User: The target is a DUF4384 domain-containing protein from Pseudomonadota.

Target sequence: MKHAPLALLLVVAGCAAAPPPKPAAAPPPPPPPPGLGRLIGQSAAGVTALLGAASLDRSEGPARQMQFIRPPCVLDVFLYPATSGAVVVRTAAARKPDGSRMDPGTCLGLIVPARPF

Starting minibinder: GSHEFGELEYKGKKYKAEYREEDGKHYLDLYEQSPANPSSWKKVATVEVNPAEEDFNEKAKEKFKKVIDNQ

The predicted pose of the binder on its target:
Amino acid sequence: MKHAPLALLLVVAGCAAAPPPKPAAAPPPPPPPPGLGRLIGQSAAGVTALLGAASLDRSEGPARQMQFIRPPCVLDVFLYPATSGAVVVRTAAARKPDGSRMDPGTCLGLIVPARPF
Amino acid sequence: GSHEFGELEYKGKKYKAEYREEDGKHYLDLYEQSPANPSSWKKVATVEVNPAEEDFNEKAKEKFKKVIDNQ
């Protein structure tokens, strides 16, 4: 038997890897559209906590639409999967009861339940 | 078309605010409830607002309290 037992030449170079560098701070997210800061990035549960039950709640492919029909306006909230896999609000649109366009930040402000003073 | 926005109770009186839009500007009209007749409301103030501001509700409340206090 001319072969030396090789078992002890596993120098486990357990070089402890240098500690990983401190993670770089993630770049700041883009600013939300005007008036939509309370809404962008929310889960569906977060939207319901803010606005109450949706009048219509449906999914098409990866997208989810939550629609809020209220006396001053109709707000459509659109949720999409984020990189994390969480489904979050990416955008919203609004219209007046007559169908004309409305600023969604204005609509959101009007339909969030007002608290007593 | 105005739309009811919310209610305020202040210094023992009840108020309601109604939203309206006029010429691209946004307003809240404040109504005071008659103590003798709960169905009767009198307009006591109007303020211009920006509902897209996150704190617009609190700013509107502060404006209304100032108006009420100065009567």

All structures here are modeled, so every effect on binding is a prediction rather than a measurement.

What does K61Y do?

Model: The binder's Lys61, in the helix, hydrogen-bonds to the backbone of target Pro116 and rests against Phe117. Tyrosine gives a large predicted loss. No reliable bound arrangement emerges, possibly because the rigid ring is too bulky here.

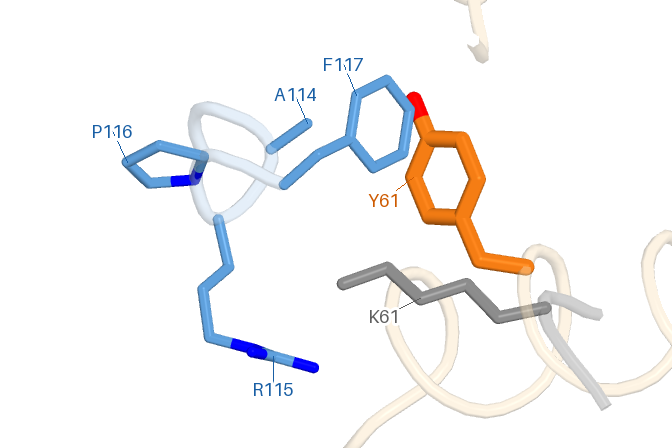
K61Y near target residues Ala114 to Phe117, with the old side chain gray, the new one orange and target residues blue. Only one of the repeated predictions is pictured each time, with dashes for its possible hydrogen bonds; a bond that most other predictions lack is treated as absent in the text.

User: What about E21H?

Model: Glu21, on the binder's second strand, forms a salt bridge with target Lys96. The mutation brings a predicted loss. Histidine only grazes the lysine, and a new contact between binder Pro51 and target Gly109 apparently cannot replace the charge pair.

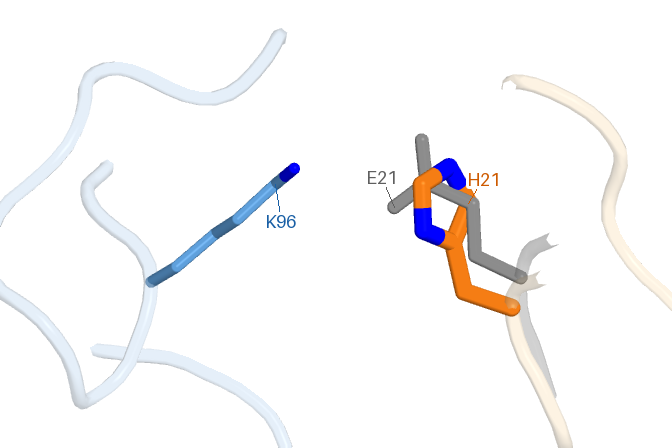
E21H beside target Lys96.

User: And F56H?

Model: Phe56, in the binder's helix, lies against target Gly109. This is a predicted loss, although histidine keeps that contact and hydrogen-bonds to the glycine's backbone, and binder Pro51 also reaches Gly109. Glycine leaves the backbone exposed, which may suit a larger, less polar ring.

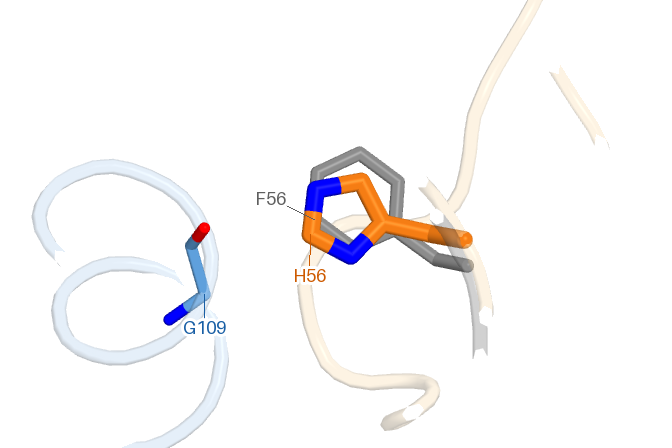
F56H beside target Gly109.

User: How do E7D and A52Q fare together?

Model: The binder's first-strand Glu7 brushes target Pro116 and Phe117, while its loop residue Ala52 sits on target Gly105. The pair yields a predicted loss. Asp7 skims Phe117, and Gln52 keeps Gly105 while adding hydrogen bonds to target Asp103 and Thr106. These contacts don't explain the result, and neither mutation can be singled out.

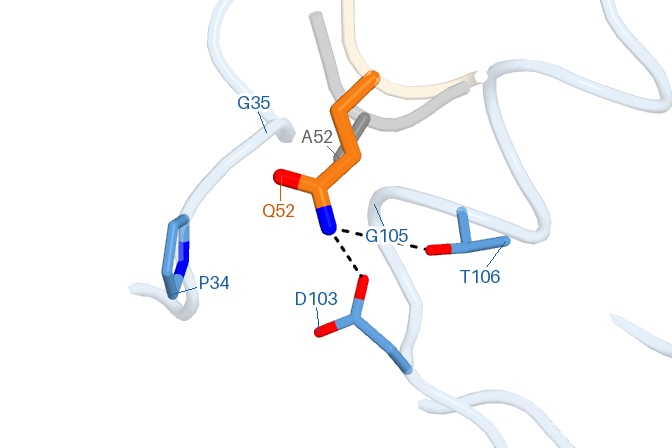
A52Q near target Asp103, Gly105 and Thr106.

User: What happens with K61V?

Model: This removes the binder lysine that touches target Phe117 and bonds to the Pro116 backbone. It is a predicted gain, and the variant becomes the working design, the base for further mutations. Valine loses the hydrogen bond but nestles against both rings, suggesting that a compact hydrophobic side chain suits this spot.

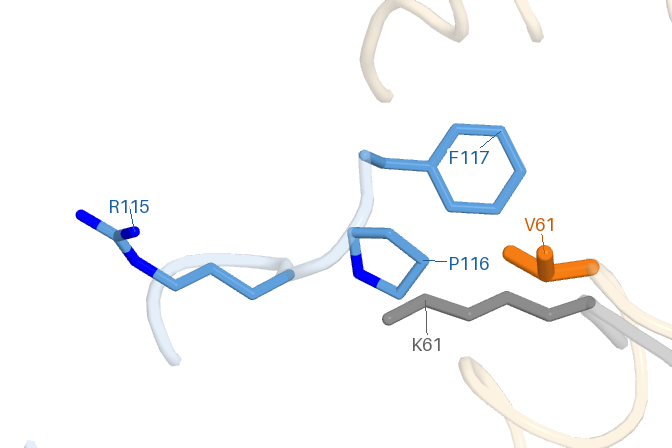
K61V near target Arg115, Pro116 and Phe117.

User: What does E54K do on that background?

Model: Glu54, in a binder loop, leans on target Arg38. Reversing its charge produces a predicted loss. Lysine finds no lasting contact, plausibly because the two positive side chains repel.

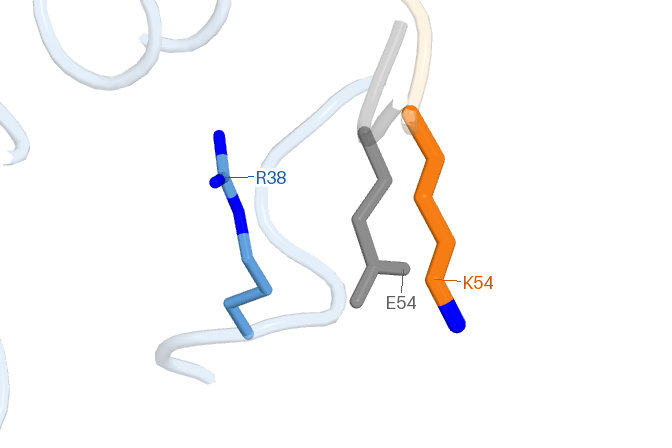
E54K beside target Arg38.

User: How about F56Y?

Model: Binder Phe56 covers target Gly109. With tyrosine, predicted binding is essentially unchanged, so phenylalanine stays. Tyrosine keeps the contact and adds a hydrogen bond to the glycine's backbone, which suggests that the shared six-membered ring matters more than the bond.

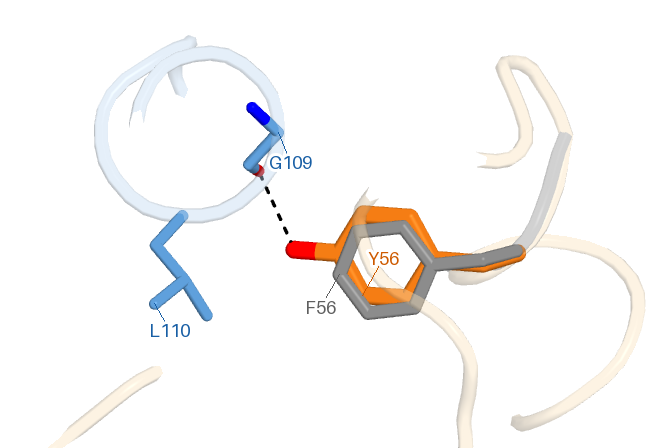
F56Y near target Gly109 and Leu110.

User: And F56L?

Model: The same binder ring over target Gly109 gives way to a branched chain. A large predicted loss follows, with no dependable placement of the binder. Hydrophobicity alone seems insufficient, as leucine has no flat face to lay against the backbone.

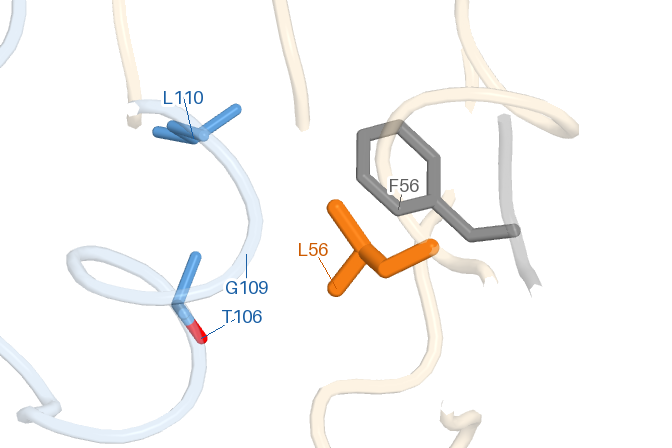
F56L near target Thr106, Gly109 and Leu110.

User: What comes of P51M?

Model: In the working design, loop residue Pro51 touches Thr106, Gly109 and Leu110 on the target's helix. Methionine causes a large predicted loss. The binding mode becomes uncertain, perhaps because proline both shapes the loop and fits the helix closely.

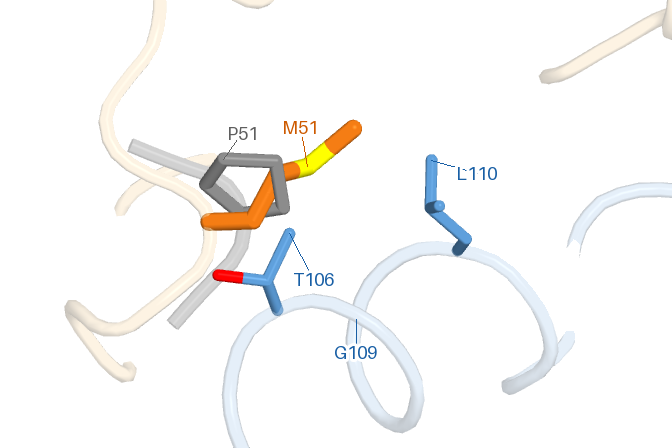
P51M near target Thr106, Gly109 and Leu110.

User: What about V61E?

Model: Binder Val61 sits against target Pro116 and Phe117. Here the result is a large predicted loss. Glutamate retains only Phe117, and binder Phe5 loses its contact with target Ala114. Placing a carboxylate against these nonpolar rings is probably costly.

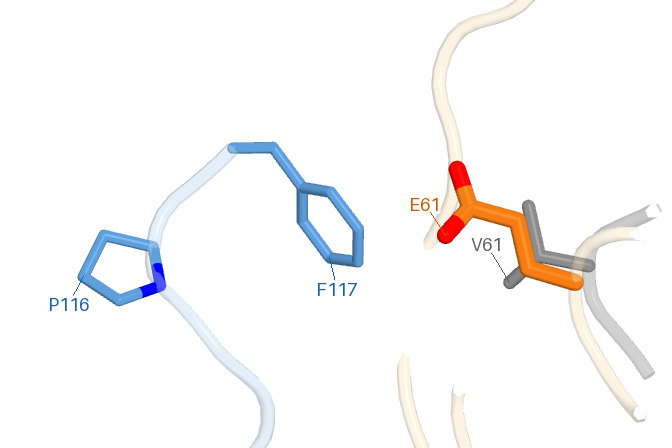
V61E beside target Pro116 and Phe117.

User: How does E7A fare?

Model: Binder Glu7 makes only glancing contact with target Pro116 and Phe117. The prediction stays about level, and the working design keeps glutamate. Alanine is just as peripheral, so this side chain likely contributes little directly.

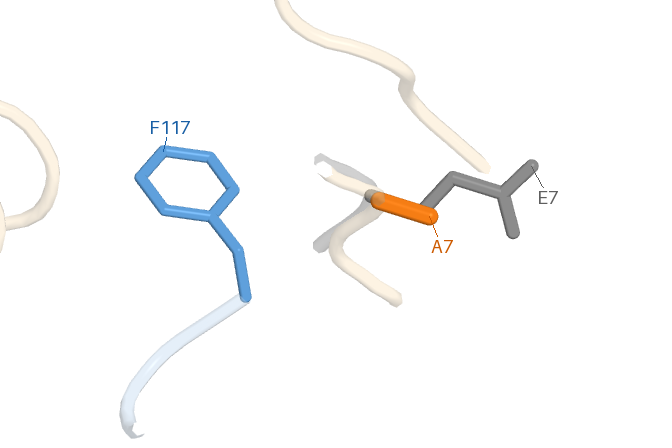
E7A near target Phe117.

User: What if S2R and F5Y are combined?

Model: The binder's Ser2, in a loop, has no stable target contact, while its first-strand Phe5 meets target Leu110, Ala114 and Phe117. This variant shows a predicted gain, and both mutations join the working design. Arg2 also lacks a steady partner and Tyr5 keeps the same neighbors, so the contacts reveal neither the cause nor which mutation is responsible.

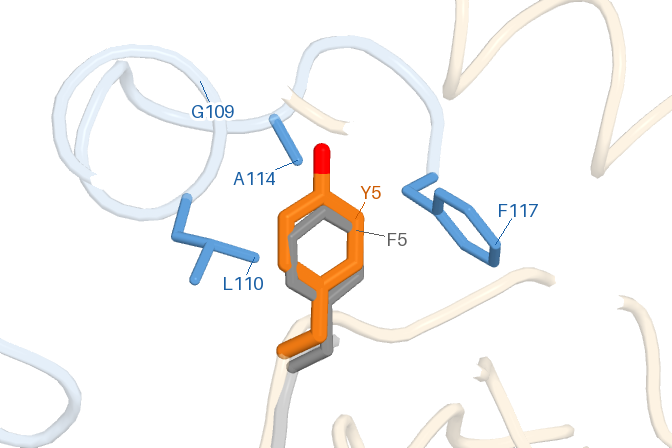
F5Y near target Leu110, Ala114 and Phe117.

User: And E21H with E54Q?

Model: Binder Glu21 pairs with target Lys96, and binder Glu54 lies against target Arg38. Replacing both leads to a large predicted loss. The complex cannot be modeled with confidence, possibly because two negative charges facing positive residues disappear at once.

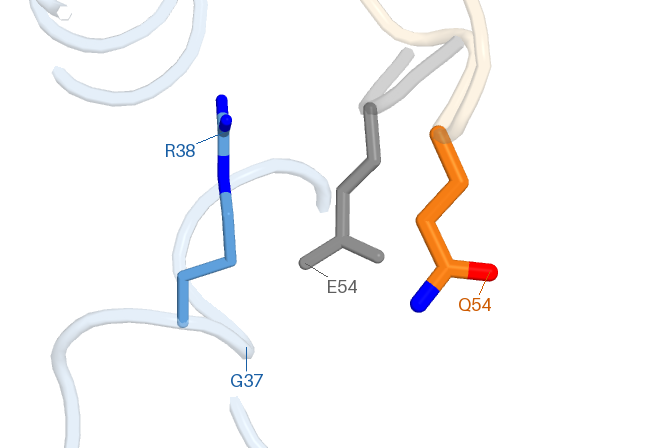
E54Q near target Gly37 and Arg38, with the variant laid onto the earlier design's pose.

User: What does E21L do?

Model: It removes the binder's half of the salt bridge to target Lys96. The predicted loss is large, and no convincing pose remains. Neither leucine nor histidine supplies a negative charge, which is probably what this position needs.

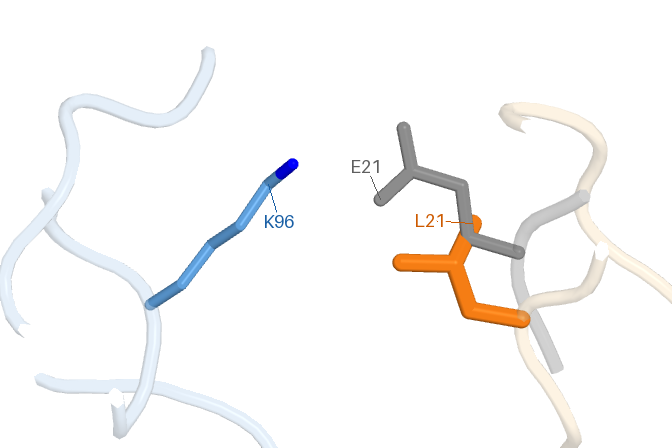
E21L beside target Lys96.

User: How about L8I?

Model: Leu8, on the binder's first strand, touches target Phe117. Its isomer gives a large predicted loss. Isoleucine still reaches Phe117, but binder Tyr5 parts from target Leu110. Branching closer to the backbone may shift how the strand sits.

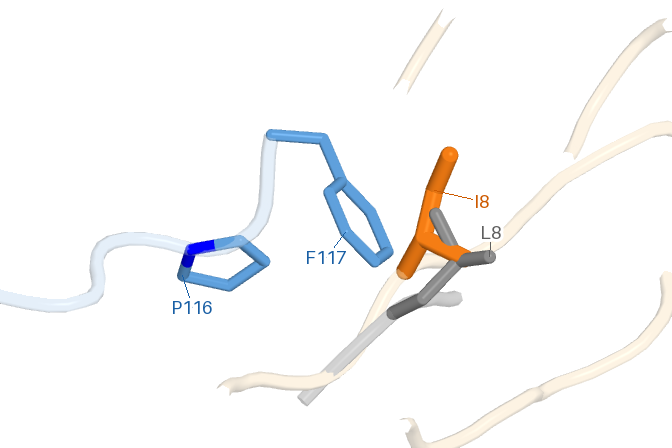
L8I near target Pro116 and Phe117.

User: And P51V?

Model: Binder Pro51 now rests on target Thr106 and Leu110. Valine brings a large predicted loss and leaves the binder without a well-defined position. Since methionine behaves alike, proline's constrained ring seems more important than nonpolar bulk.

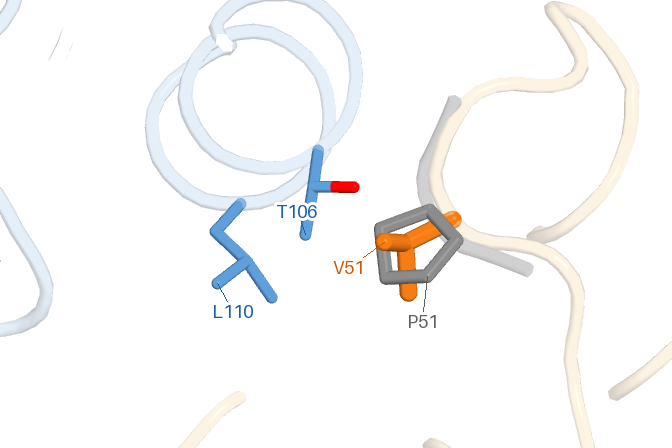
P51V beside target Thr106 and Leu110.

User: What happens with A60L?

Model: Ala60, in the binder's helix, has no persistent contact with the target. The outcome is a predicted loss. Leucine has no such contact either, but binder His26 and Pro51 pick up target Thr106 and Gly109 respectively, while binder Tyr5 loses target Ala114. The added bulk may disturb the binder's own packing and shift the interface indirectly.

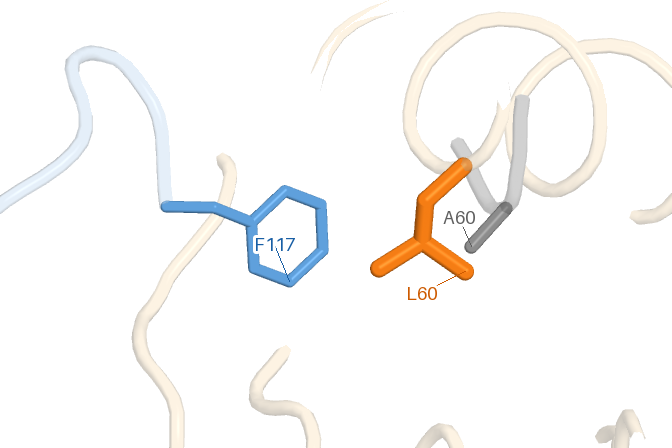
A60L with target Phe117.

User: What about N57A?

Model: Asn57, also in the binder's helix, only skims target Arg115 and Phe117. Alanine delivers a predicted gain and enters the working design. It fits against target Pro116 and Phe117, and binder Glu58 now reaches Pro116, although binder Leu8 loses Phe117. A small nonpolar side chain likely lets the target's tail settle closer to the helix.

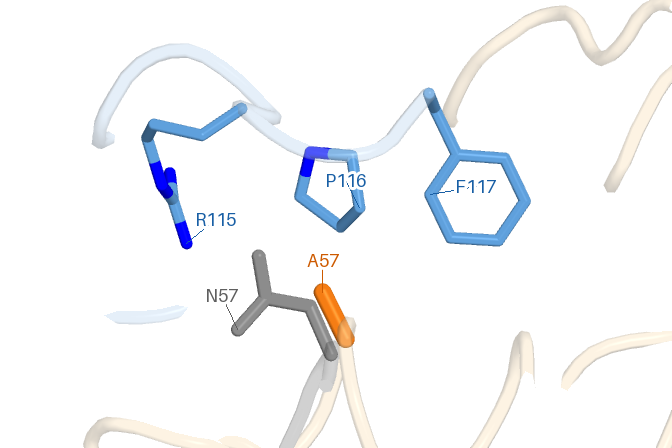
N57A near target Arg115, Pro116 and Phe117.

User: How do F56L and A57Q fare together?

Model: Binder Phe56 covers target Gly109, and binder Ala57 meets target Pro116 and Phe117. The combination is a large predicted loss. Leu56 hardly reaches Gly109, while Gln57 touches target Arg115 and Phe117 and hydrogen-bonds to the Arg115 backbone. Binder Leu8 regains Phe117 as binder Ala17 loses it, and binder Tyr5 leaves target Leu110 and Ala114. Given its earlier result alone, F56L could account for the loss, so glutamine's share is unclear.

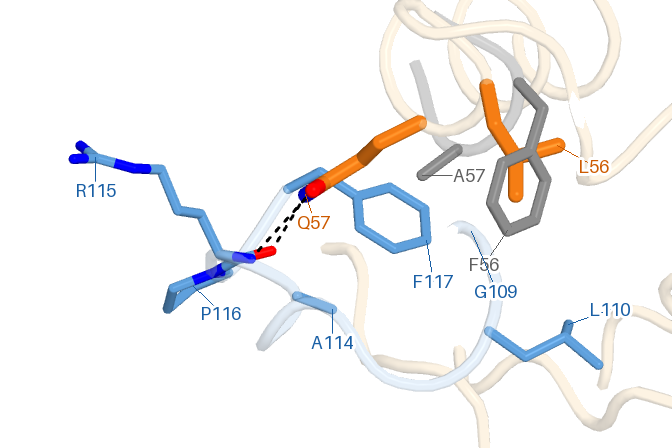
F56L and A57Q near target Gly109, Arg115, Pro116 and Phe117.

User: Which design is best overall?

Model: The working design carrying S2R, F5Y, N57A and K61V, which shows a large predicted gain over the start and has a confidently modeled interface.

Final sequence: GRHEYGELEYKGKKYKAEYREEDGKHYLDLYEQSPANPSSWKKVATVEVNPAEEDFAEKAVEKFKKVIDNQ

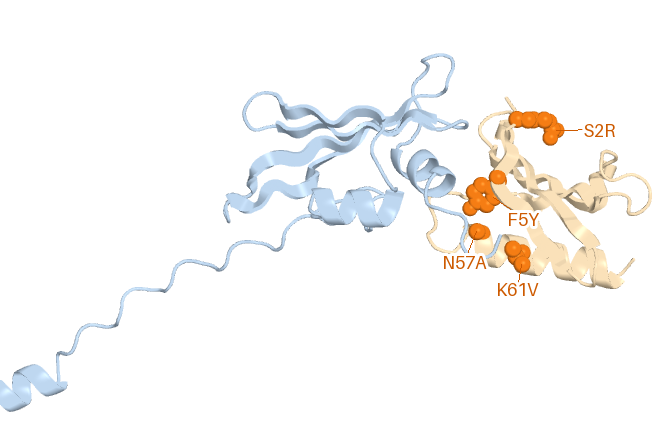
The whole final complex, with the target pale blue, the binder pale orange and the side chains that differ from the start as orange spheres.

User: What does this target want from a binder?

Model: The predictions favor small nonpolar side chains, Ala57 and Val61, against the target's Pro116 and Phe117, with binder Tyr5, Ala17, Leu28 and Phe64 also surrounding Phe117. Along the target's helix, they favor proline at binder position 51, against Thr106 and Leu110, and phenylalanine or tyrosine at 56, over Gly109. They also favor glutamates at binder positions 21 and 54, facing target Lys96 and Arg38.

In the binder, they argue against removing those negative charges, replacing Pro51, putting leucine or histidine at 56, or putting tyrosine or glutamate at 61. Isoleucine at 8 and leucine at 60 are also disfavored, perhaps through indirect shifts. No variant that adds a hydrogen bond to the target shows a predicted gain, so close nonpolar fit and matched charges look like the better priorities.